Scientist: The target is a DUF2147 domain-containing protein from Terriglobus, possibly just one domain of it, and the binder is a nanobody. Both are numbered sequentially, without an antibody scheme.

Target: MKRFFLVAALVCASSSLFAQAPSDIAGTWTTQTEVQGIAVNETCHMTETADGVLGGICETSGGKFKLTGKVAGTSVNFSHPANYQQEDMTVSFFGKLDEPTSITGSVDIQPLNAGGAFAMKKVGK

Starting nanobody: QVQLQESGGGLVQAGGSLRLSCAASGNTSGTKYYGWYRQAPGKEREFVAAIFRTGSLFYADSVKGRFTISRDNAKNTVYLQMNSLKPEDTAVYYCASSGGGYWGQGTQVTVSS

In silico complex, binder last:
């Protein structure tokens, strides 16, 4: 009775992820706006997956909060928890990438249903 | 579930005062906050003021120092005291509560110069 050679084929999955369209959201973004009397002054450190899933952290006056969202074409939508005057809220950004370093759109603060415009600029990679 | 009824609107001269009331009925035990909103002709509805169950107060910048929101829990009623009124305060004022969809029918405020 002679020899089994078990060749353990280590299959290295080469992941050639298709590059998304030229949206380059990953990086550091800042906005300074006012939503119906509520200051929305933030620095967001965004990450982006190949599938356009956004993550990262927004630094606000009320603390640091994890963001979640999605990029689809020029559509950039994300939200994070927030704290204003010790009340828990959710800030949601509905944006469009105008240029590689500029996102503009609408922002909403729940549960107040307070809405306004925002402009967000990339300030770092 | 919660029913809201605004009252207290009317015609007032610039610099004058009005107090709006929002009477809540039905099951209010789950309400986290009450808010006042307004809509002028041709404009979108905008936030004015809110009072949270915790007592926290929020005001739109355009009304800070002139308007005061308050609540009488025994009466399930929220008030908006509006002082130093300006023509730009002319709008239909709406009360809302947490959970959305609890808008009242509104009360007209008209400020003449």
């Amino acid at each position: 009775m002679k020899r089994f050679f078990l060749v353990a084929a280590l299959v290295c999955a080469s992941s050639s992820l298709f590059a998304q369209a030229p949206s380059d959201i990953a990086g550091t973004w800042t906005t300074q706006t006012e939503v119906q009397g509520i200051a929305v002054n933030e620095t967001c450190h965004m990450t982006e997956t190949a599938d356009g899933v956004l993550g990262g952290i927004c630094e606000t006056s009320g603390g640091k909060f994890k963001l979640t969202g999605k990029v689809a074409g020029t559509s950039v939508n994300f939200s994070h928890p927030a704290n204003y005057q010790q009340e828990d809220m959710t800030v949601s950004f509905f944006g469009k990438l105008d240029e590689p370093t500029s996102i503009t759109g609408s922002v909403d603060i729940q549960p107040l249903n307070a809405g306004g415009a925002f402009a967000m600029k990339k300030v770092g990679k | 579930q919660v029913q809201l009824q605004e009252s207290g609107g009317g015609l007032v001269q610039a610099g004058g005062s009005l107090r709006l009331s929002c009477a809540a009925s039905g099951n209010t035990s789950g309400t986290k906050y009450y808010g006042w909103y307004r809509q002028a002709p041709g404009k979108e509805r905008e936030f004015v003021a809110a009072i949270f169950r915790t007592g926290s107060l929020f005001y739109a910048d355009s009304v800070k120092g002139r308007f005061t929101i308050s609540r009488d829990n025994a009466k399930n009623t929220v008030y908006l005291q509006m002082n130093s009124l300006k023509p730009e305060d002319t709008a239909v004022y709406y009360c809302a509560s947490s959970g959305g969809g609890y808008w009242g029918q509104g009360t007209q405020v008209t400020v003449s110069s």

What is the site like?

Colleague: It spans strands and loops of the target, with nonpolar Met89, Pro111 and Leu112 alongside acidic Glu87. The nanobody meets it mainly through CDR2, CDR1 and framework residues. Every structure and binding verdict here comes from computation, not measurement.

Scientist: What happens if we mutate the binder's threonine 54 to serine and glycine 101 to glutamate?

Colleague: The modelled interface improves, so both mutations carry forward. In CDR2, Ser54 keeps threonine's hydrogen bond to the target's Glu87, while CDR3 position 101 has no lasting contact either way. The binder's Phe47 gains packing on the target's Leu112 but loses a backbone hydrogen bond to Gln36. The contacts don't single out a cause.

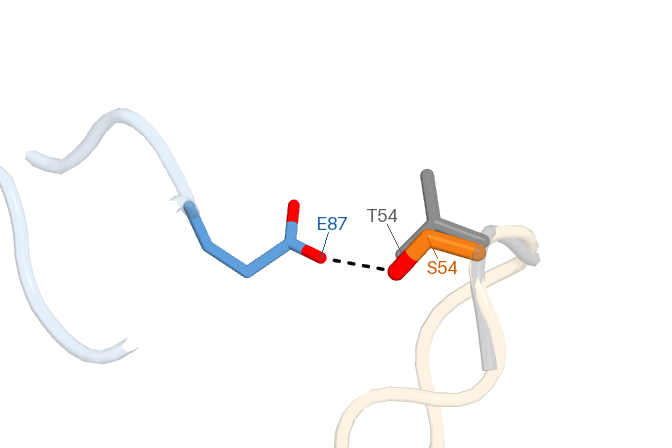
Threonine 54 to serine beside Glu87, with the old side chain gray, the new one orange and the target blue. Only one of the repeated predictions is pictured each time, with dashes for its possible hydrogen bonds; only those that persist from model to model count as bonds in the text.

Scientist: And phenylalanine 52 to aspartate with serine 54 to leucine?

Colleague: Computed binding drops sharply, and no reliable pose emerges. Phe52, in CDR2, lies against the target's Glu87, Met89, Pro111 and Leu112. Aspartate would put negative charge near Glu87, and leucine lacks serine's hydroxyl, so either could be responsible.

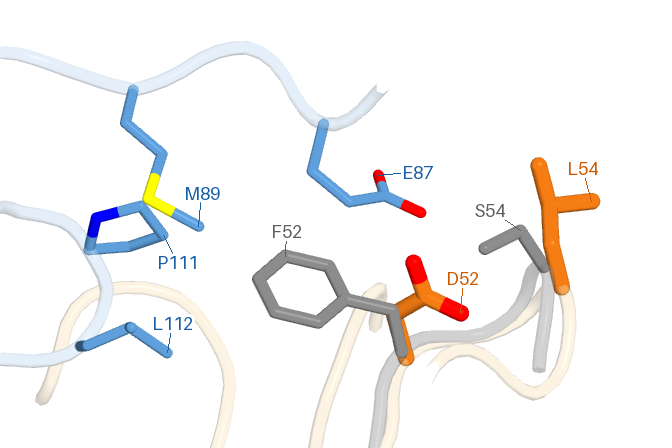
Phenylalanine 52 to aspartate and serine 54 to leucine, overlaid on the earlier pose by the target's Glu87, Met89, Pro111 and Leu112.

Scientist: What about tyrosine 33 to asparagine with phenylalanine 58 to serine?

Colleague: That variant is far inferior by the score, with its placement uncertain. Tyr33, in CDR1, rests on the target's Pro111 and hydrogen-bonds to its backbone. Phe58, in CDR2, covers the target's Ile38, Tyr84, Gln85, Glu87, Met89 and Leu112. Small polar replacements probably forfeit much of that packing.

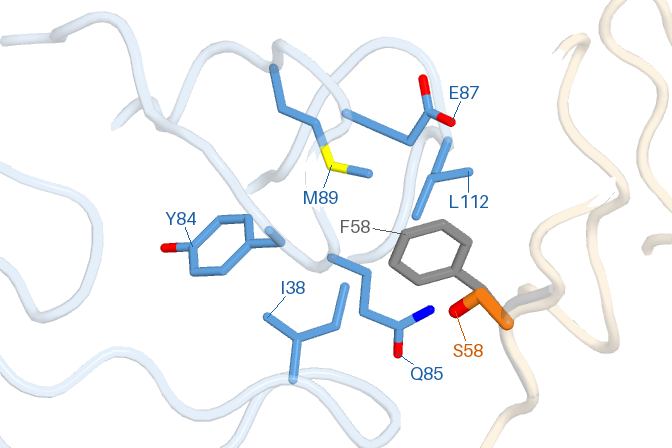
Phenylalanine 58 to serine, overlaid on the earlier pose by the target's Ile38, Tyr84, Met89 and Leu112.

Scientist: Phenylalanine 52 to leucine on its own?

Colleague: It is predicted to diminish binding greatly, leaving no dependable pose. Leucine is hydrophobic too, which suggests that the surface around the target's Met89 and Pro111 needs the ring's size or flat shape.

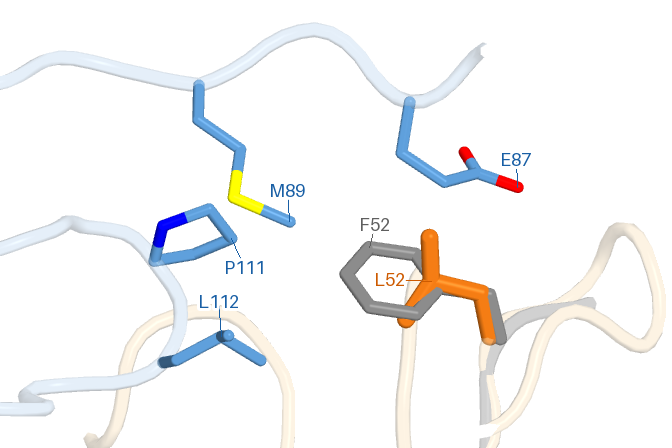
Phenylalanine 52 to leucine, overlaid on the earlier pose by the target's Met89, Pro111 and Leu112.

Scientist: How about serine 54 to aspartate and phenylalanine 58 to glutamate?

Colleague: The modelled interface deteriorates badly, and the binder finds no convincing position. Both original residues touch the target's Glu87, so the new acids may repel it, besides removing the Phe58 ring.

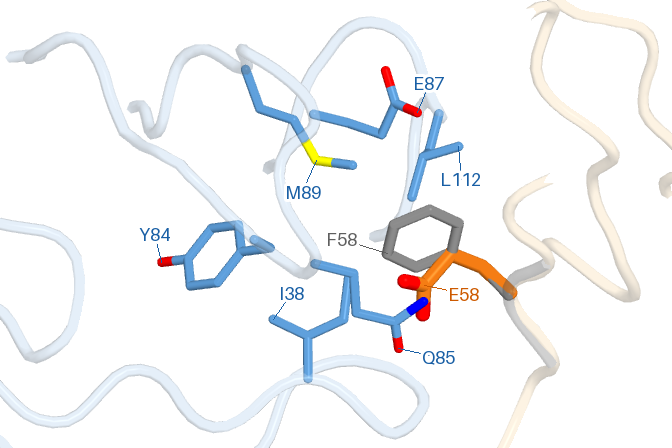
Phenylalanine 58 to glutamate, overlaid on the earlier pose by the target's Tyr84, Glu87 and Met89.

Scientist: Phenylalanine 52 to threonine, with glycine 99 to methionine?

Colleague: Computed binding goes down steeply, without a trustworthy pose. Threonine is probably too small to replace the ring. Gly99, in CDR3, only grazes the target's Gln110 and Pro111, and methionine's effect there can't be separated out.

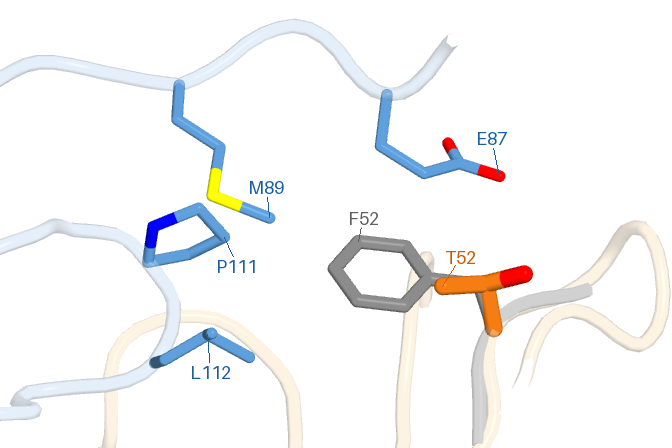
Phenylalanine 52 to threonine, overlaid on the earlier pose by the target's Met89, Pro111 and Leu112.

Scientist: Suppose we change serine 54 to arginine and glycine 99 to tyrosine?

Colleague: By the score, that is inferior to the best design so far. Arg54 replaces the hydrogen bond with packing and a salt bridge to the target's Glu87, and Tyr99 leans on Pro111. The binder's Asp61 also settles against the target's like-charged Glu34, which may offset those gains, though the cause is unclear.

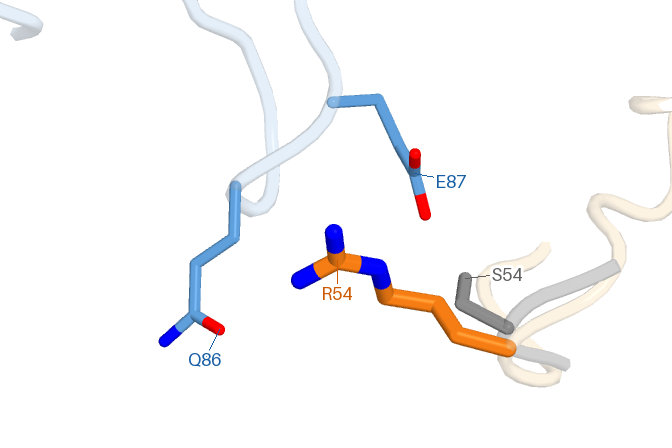
Serine 54 to arginine near the target's Gln86 and Glu87.

Scientist: What does tyrosine 33 to asparagine do alone?

Colleague: Predicted binding falls heavily, and the pose becomes unreliable, even with Phe58 intact. Short, polar asparagine presumably can't reproduce tyrosine's packing on the target's Pro111.

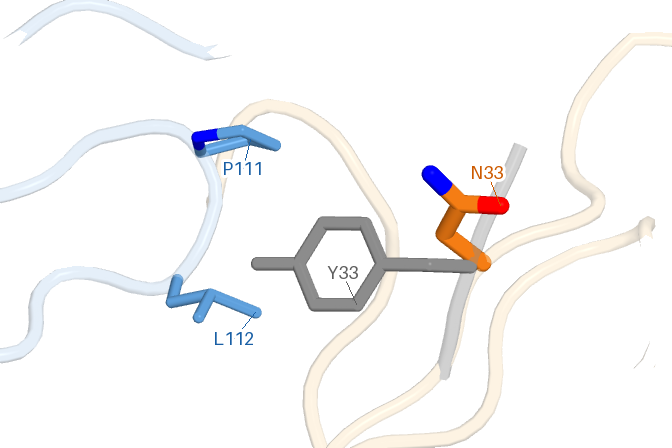
Tyrosine 33 to asparagine, overlaid on the earlier pose by the target's Pro111 and Leu112.

Scientist: And phenylalanine 52 to tyrosine with serine 54 to lysine?

Colleague: The variant is much inferior by the score and has no settled pose. Tyrosine keeps the ring, but its hydroxyl may fit poorly against the target. Lysine also removes serine's hydroxyl beside Glu87, so the blame stays unassigned.

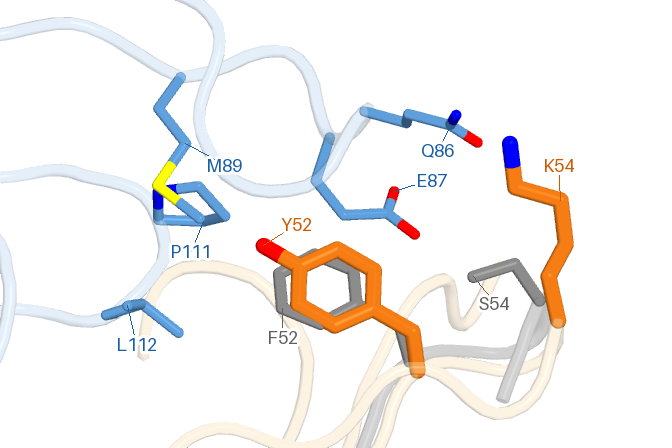
Phenylalanine 52 to tyrosine and serine 54 to lysine, overlaid on the earlier pose by the target's Glu87, Met89 and Pro111.

Scientist: Tyrosine 33 to asparagine together with phenylalanine 52 to methionine?

Colleague: The modelled interface deteriorates severely, with no credible placement. Both rings that meet the target's Pro111 are gone. Since Asn33 alone has this effect, we learn little about methionine.

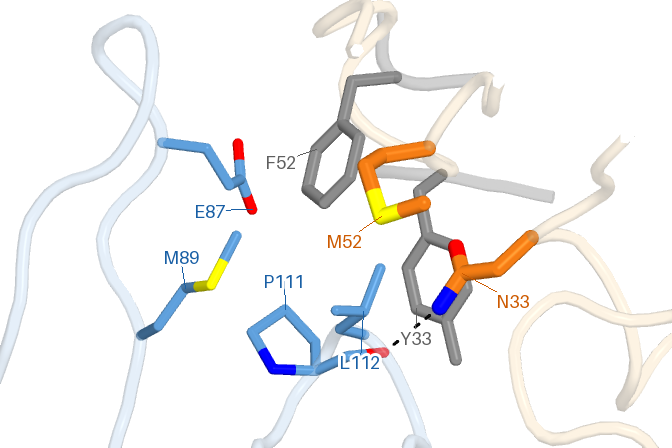
Phenylalanine 52 to methionine and tyrosine 33 to asparagine near the target's Met89, Pro111 and Leu112.

Scientist: What about phenylalanine 52 to glycine?

Colleague: A large loss of binding is predicted, and the pose is undetermined. Glycine leaves no side chain to cover the target's Met89, Pro111 and Leu112, and may loosen CDR2 too.

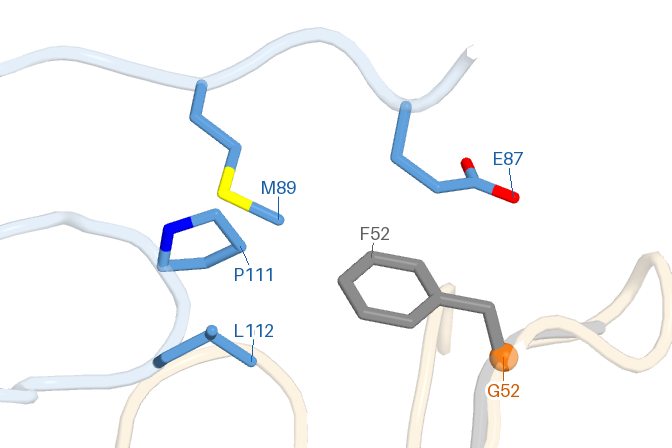
Phenylalanine 52 to glycine, overlaid on the earlier pose by the target's Met89, Pro111 and Leu112.

Scientist: Phenylalanine 52 to isoleucine?

Colleague: Computed binding goes far down, again without a dependable pose. As with leucine, a branched hydrophobic chain seems unable to fill the ring's place.

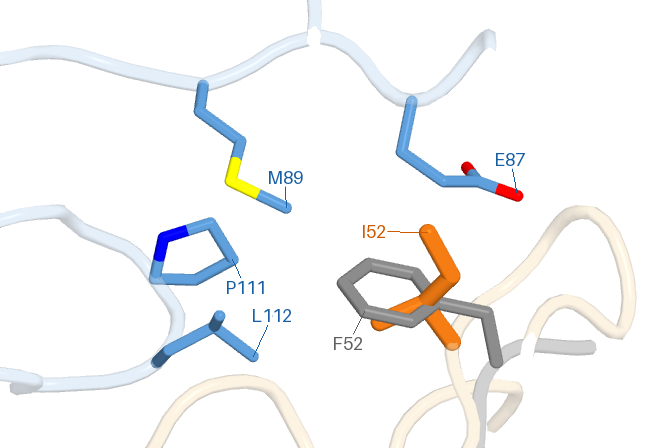
Phenylalanine 52 to isoleucine, overlaid on the earlier pose by the target's Met89, Pro111 and Leu112.

Scientist: Phenylalanine 52 to asparagine, plus tyrosine 59 to glutamate?

Colleague: The pair is predicted to diminish binding drastically, and no firm pose results. Tyr59, in CDR2, only brushes the target's Gln36 and Gly37, so losing the Phe52 ring is the likelier cause.

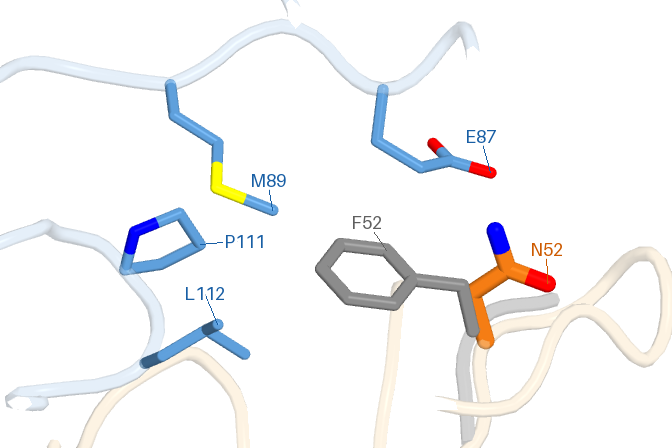
Phenylalanine 52 to asparagine, overlaid on the earlier pose by the target's Glu87, Met89 and Pro111.

Scientist: What about tyrosine 33 to leucine?

Colleague: It is predicted to boost binding greatly, and this becomes the best design so far. Leu33 gives up the hydrogen bond to the target's Pro111 but still packs on it. The binder's Gly99 now hydrogen-bonds through its backbone to Asn113 and to Pro111's backbone, and framework Tyr37 gains packing on Asn113. My inference is that leucine keeps the nonpolar contact asparagine lacks, while its smaller size lets CDR3 approach.

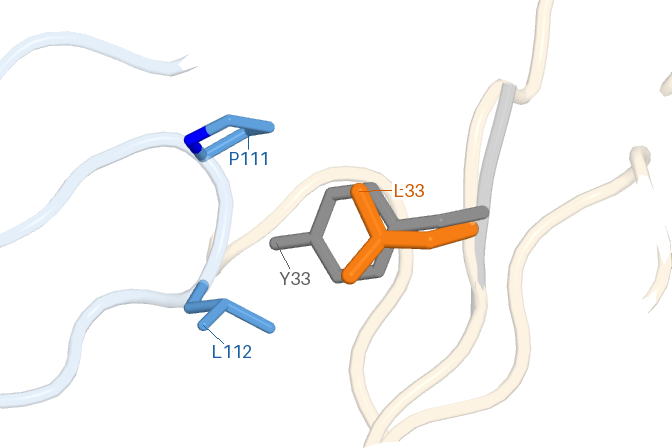
Tyrosine 33 to leucine beside the target's Pro111 and Leu112.

Scientist: And phenylalanine 58 to leucine?

Colleague: The modelled interface deteriorates markedly. Of the ring's broad footprint on the target, leucine keeps only Leu112. The binder's Phe52 also loses Pro111, and its Leu57 loses a backbone hydrogen bond to Gln85, suggesting that Phe58 seats the surrounding CDR2.

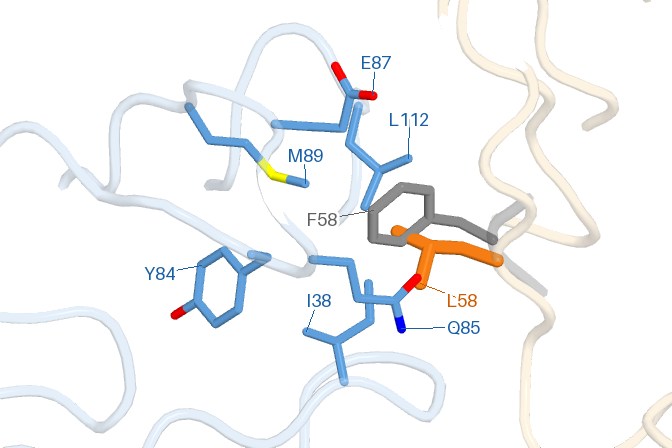
Phenylalanine 58 to leucine among the target's Ile38, Tyr84, Met89 and Leu112.

Scientist: Phenylalanine 58 to serine with tyrosine 59 to phenylalanine?

Colleague: Computed binding plunges, and the placement is unreliable. Position 59 loses just a hydroxyl at the interface's edge, so the missing ring at 58 probably matters more.

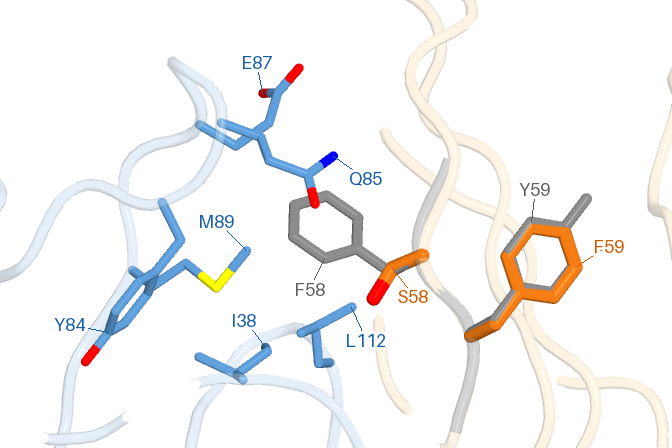
Phenylalanine 58 to serine and tyrosine 59 to phenylalanine, overlaid on the earlier pose by the target's Ile38, Tyr84 and Leu112.

Scientist: How does leucine 57 to threonine fare?

Colleague: Predicted binding is essentially unchanged, so leucine stays. Both residues hydrogen-bond to the target's Gln85 through the CDR2 backbone, which likely explains why the swap matters little.

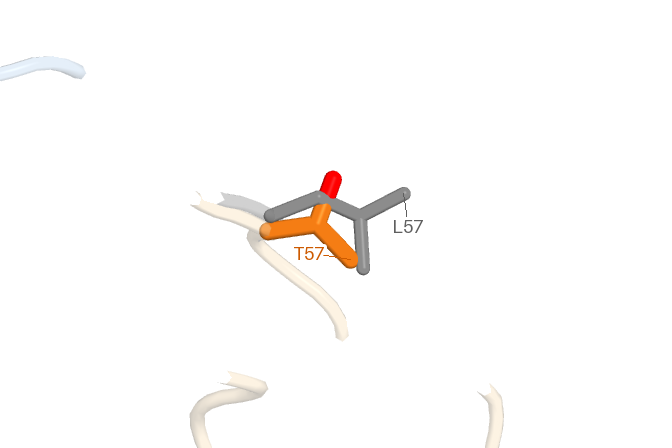
Leucine 57 to threonine, with no target residue near enough to draw.

Scientist: Phenylalanine 58 to methionine and tyrosine 59 to histidine?

Colleague: That variant is inferior by the score. Met58 retains the target's Tyr84, Gln85, Met89 and Leu112 but misses Ile38 and Glu87, while His59 has no lasting contact. The binder's Asp61 gains packing on Gly37, but the Phe52 contact with Pro111 and the Leu57 bond to Gln85 disappear. Flexible methionine seems only a partial substitute for the ring.

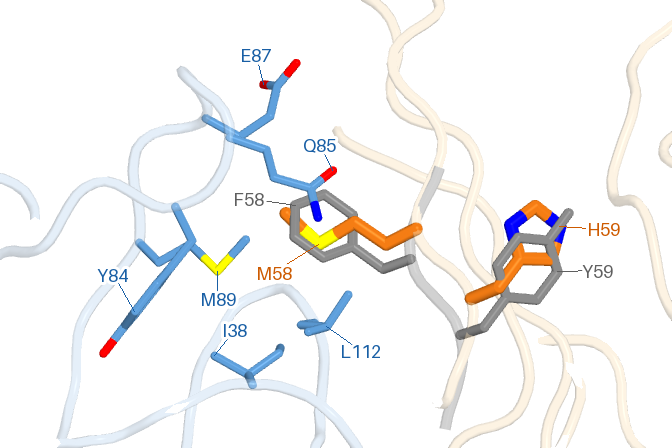
Phenylalanine 58 to methionine and tyrosine 59 to histidine near the target's Ile38, Tyr84, Met89 and Leu112.

Scientist: And threonine 31 to valine with serine 98 to asparagine?

Colleague: Computed binding goes up, and both mutations are kept. CDR1 position 31 makes no steady contact before or after, and CDR3 position 98 still only skims the target's Pro111. The contacts don't explain the gain.

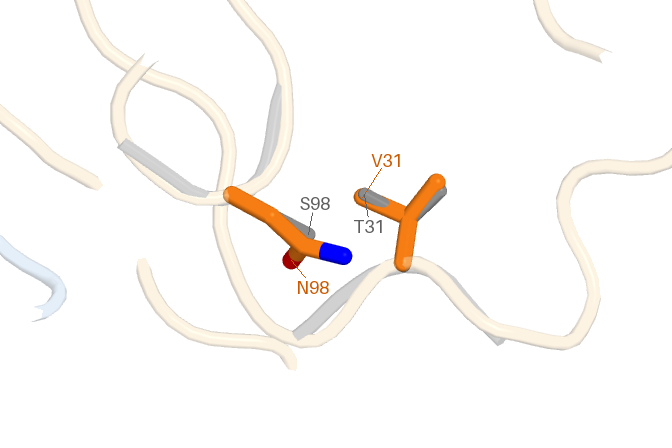
Serine 98 to asparagine and threonine 31 to valine, with no target residue near enough to draw.

Scientist: Which design is best overall?

Colleague: That one, carrying Val31, Leu33, Ser54, Asn98 and Glu101. It is far superior to the start by the score, and its interface is predicted with confidence.

Final nanobody: QVQLQESGGGLVQAGGSLRLSCAASGNTSGVKLYGWYRQAPGKEREFVAAIFRSGSLFYADSVKGRFTISRDNAKNTVYLQMNSLKPEDTAVYYCASNGGEYWGQGTQVTVSS

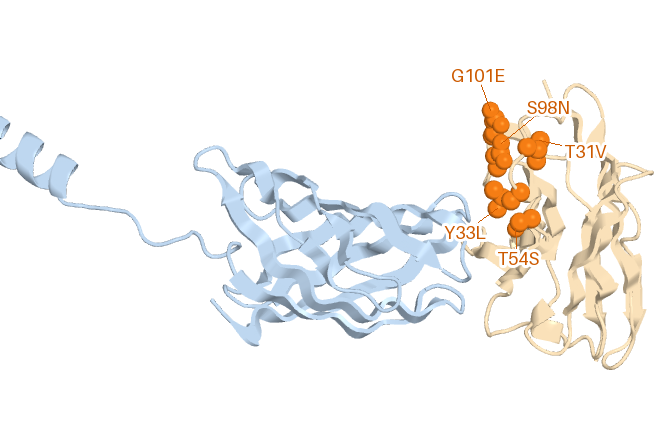
The final complex, with the target pale blue, the binder pale orange and side chains that differ from the start as orange spheres.

Scientist: So what does this target want from a binder?

Colleague: The predictions favor phenylalanine at binder positions 52 and 58, covering the target's Met89, Leu112 and their neighbors. At 33 they favor leucine against Pro111, with Gly99 free to bond to Pro111 and Asn113. Serines at 54 and 56 supply hydrogen bonds to Glu87, framework Tyr37 and Phe47 hold the stretch from Leu112 to Ala114, and position 57 accepts leucine or threonine.

They disfavor smaller or aliphatic replacements for either CDR2 phenylalanine, and asparagine at 33. Acids near Glu87 and bulky residues at 54 or 99 also look unfavorable, though those appear only in paired mutations.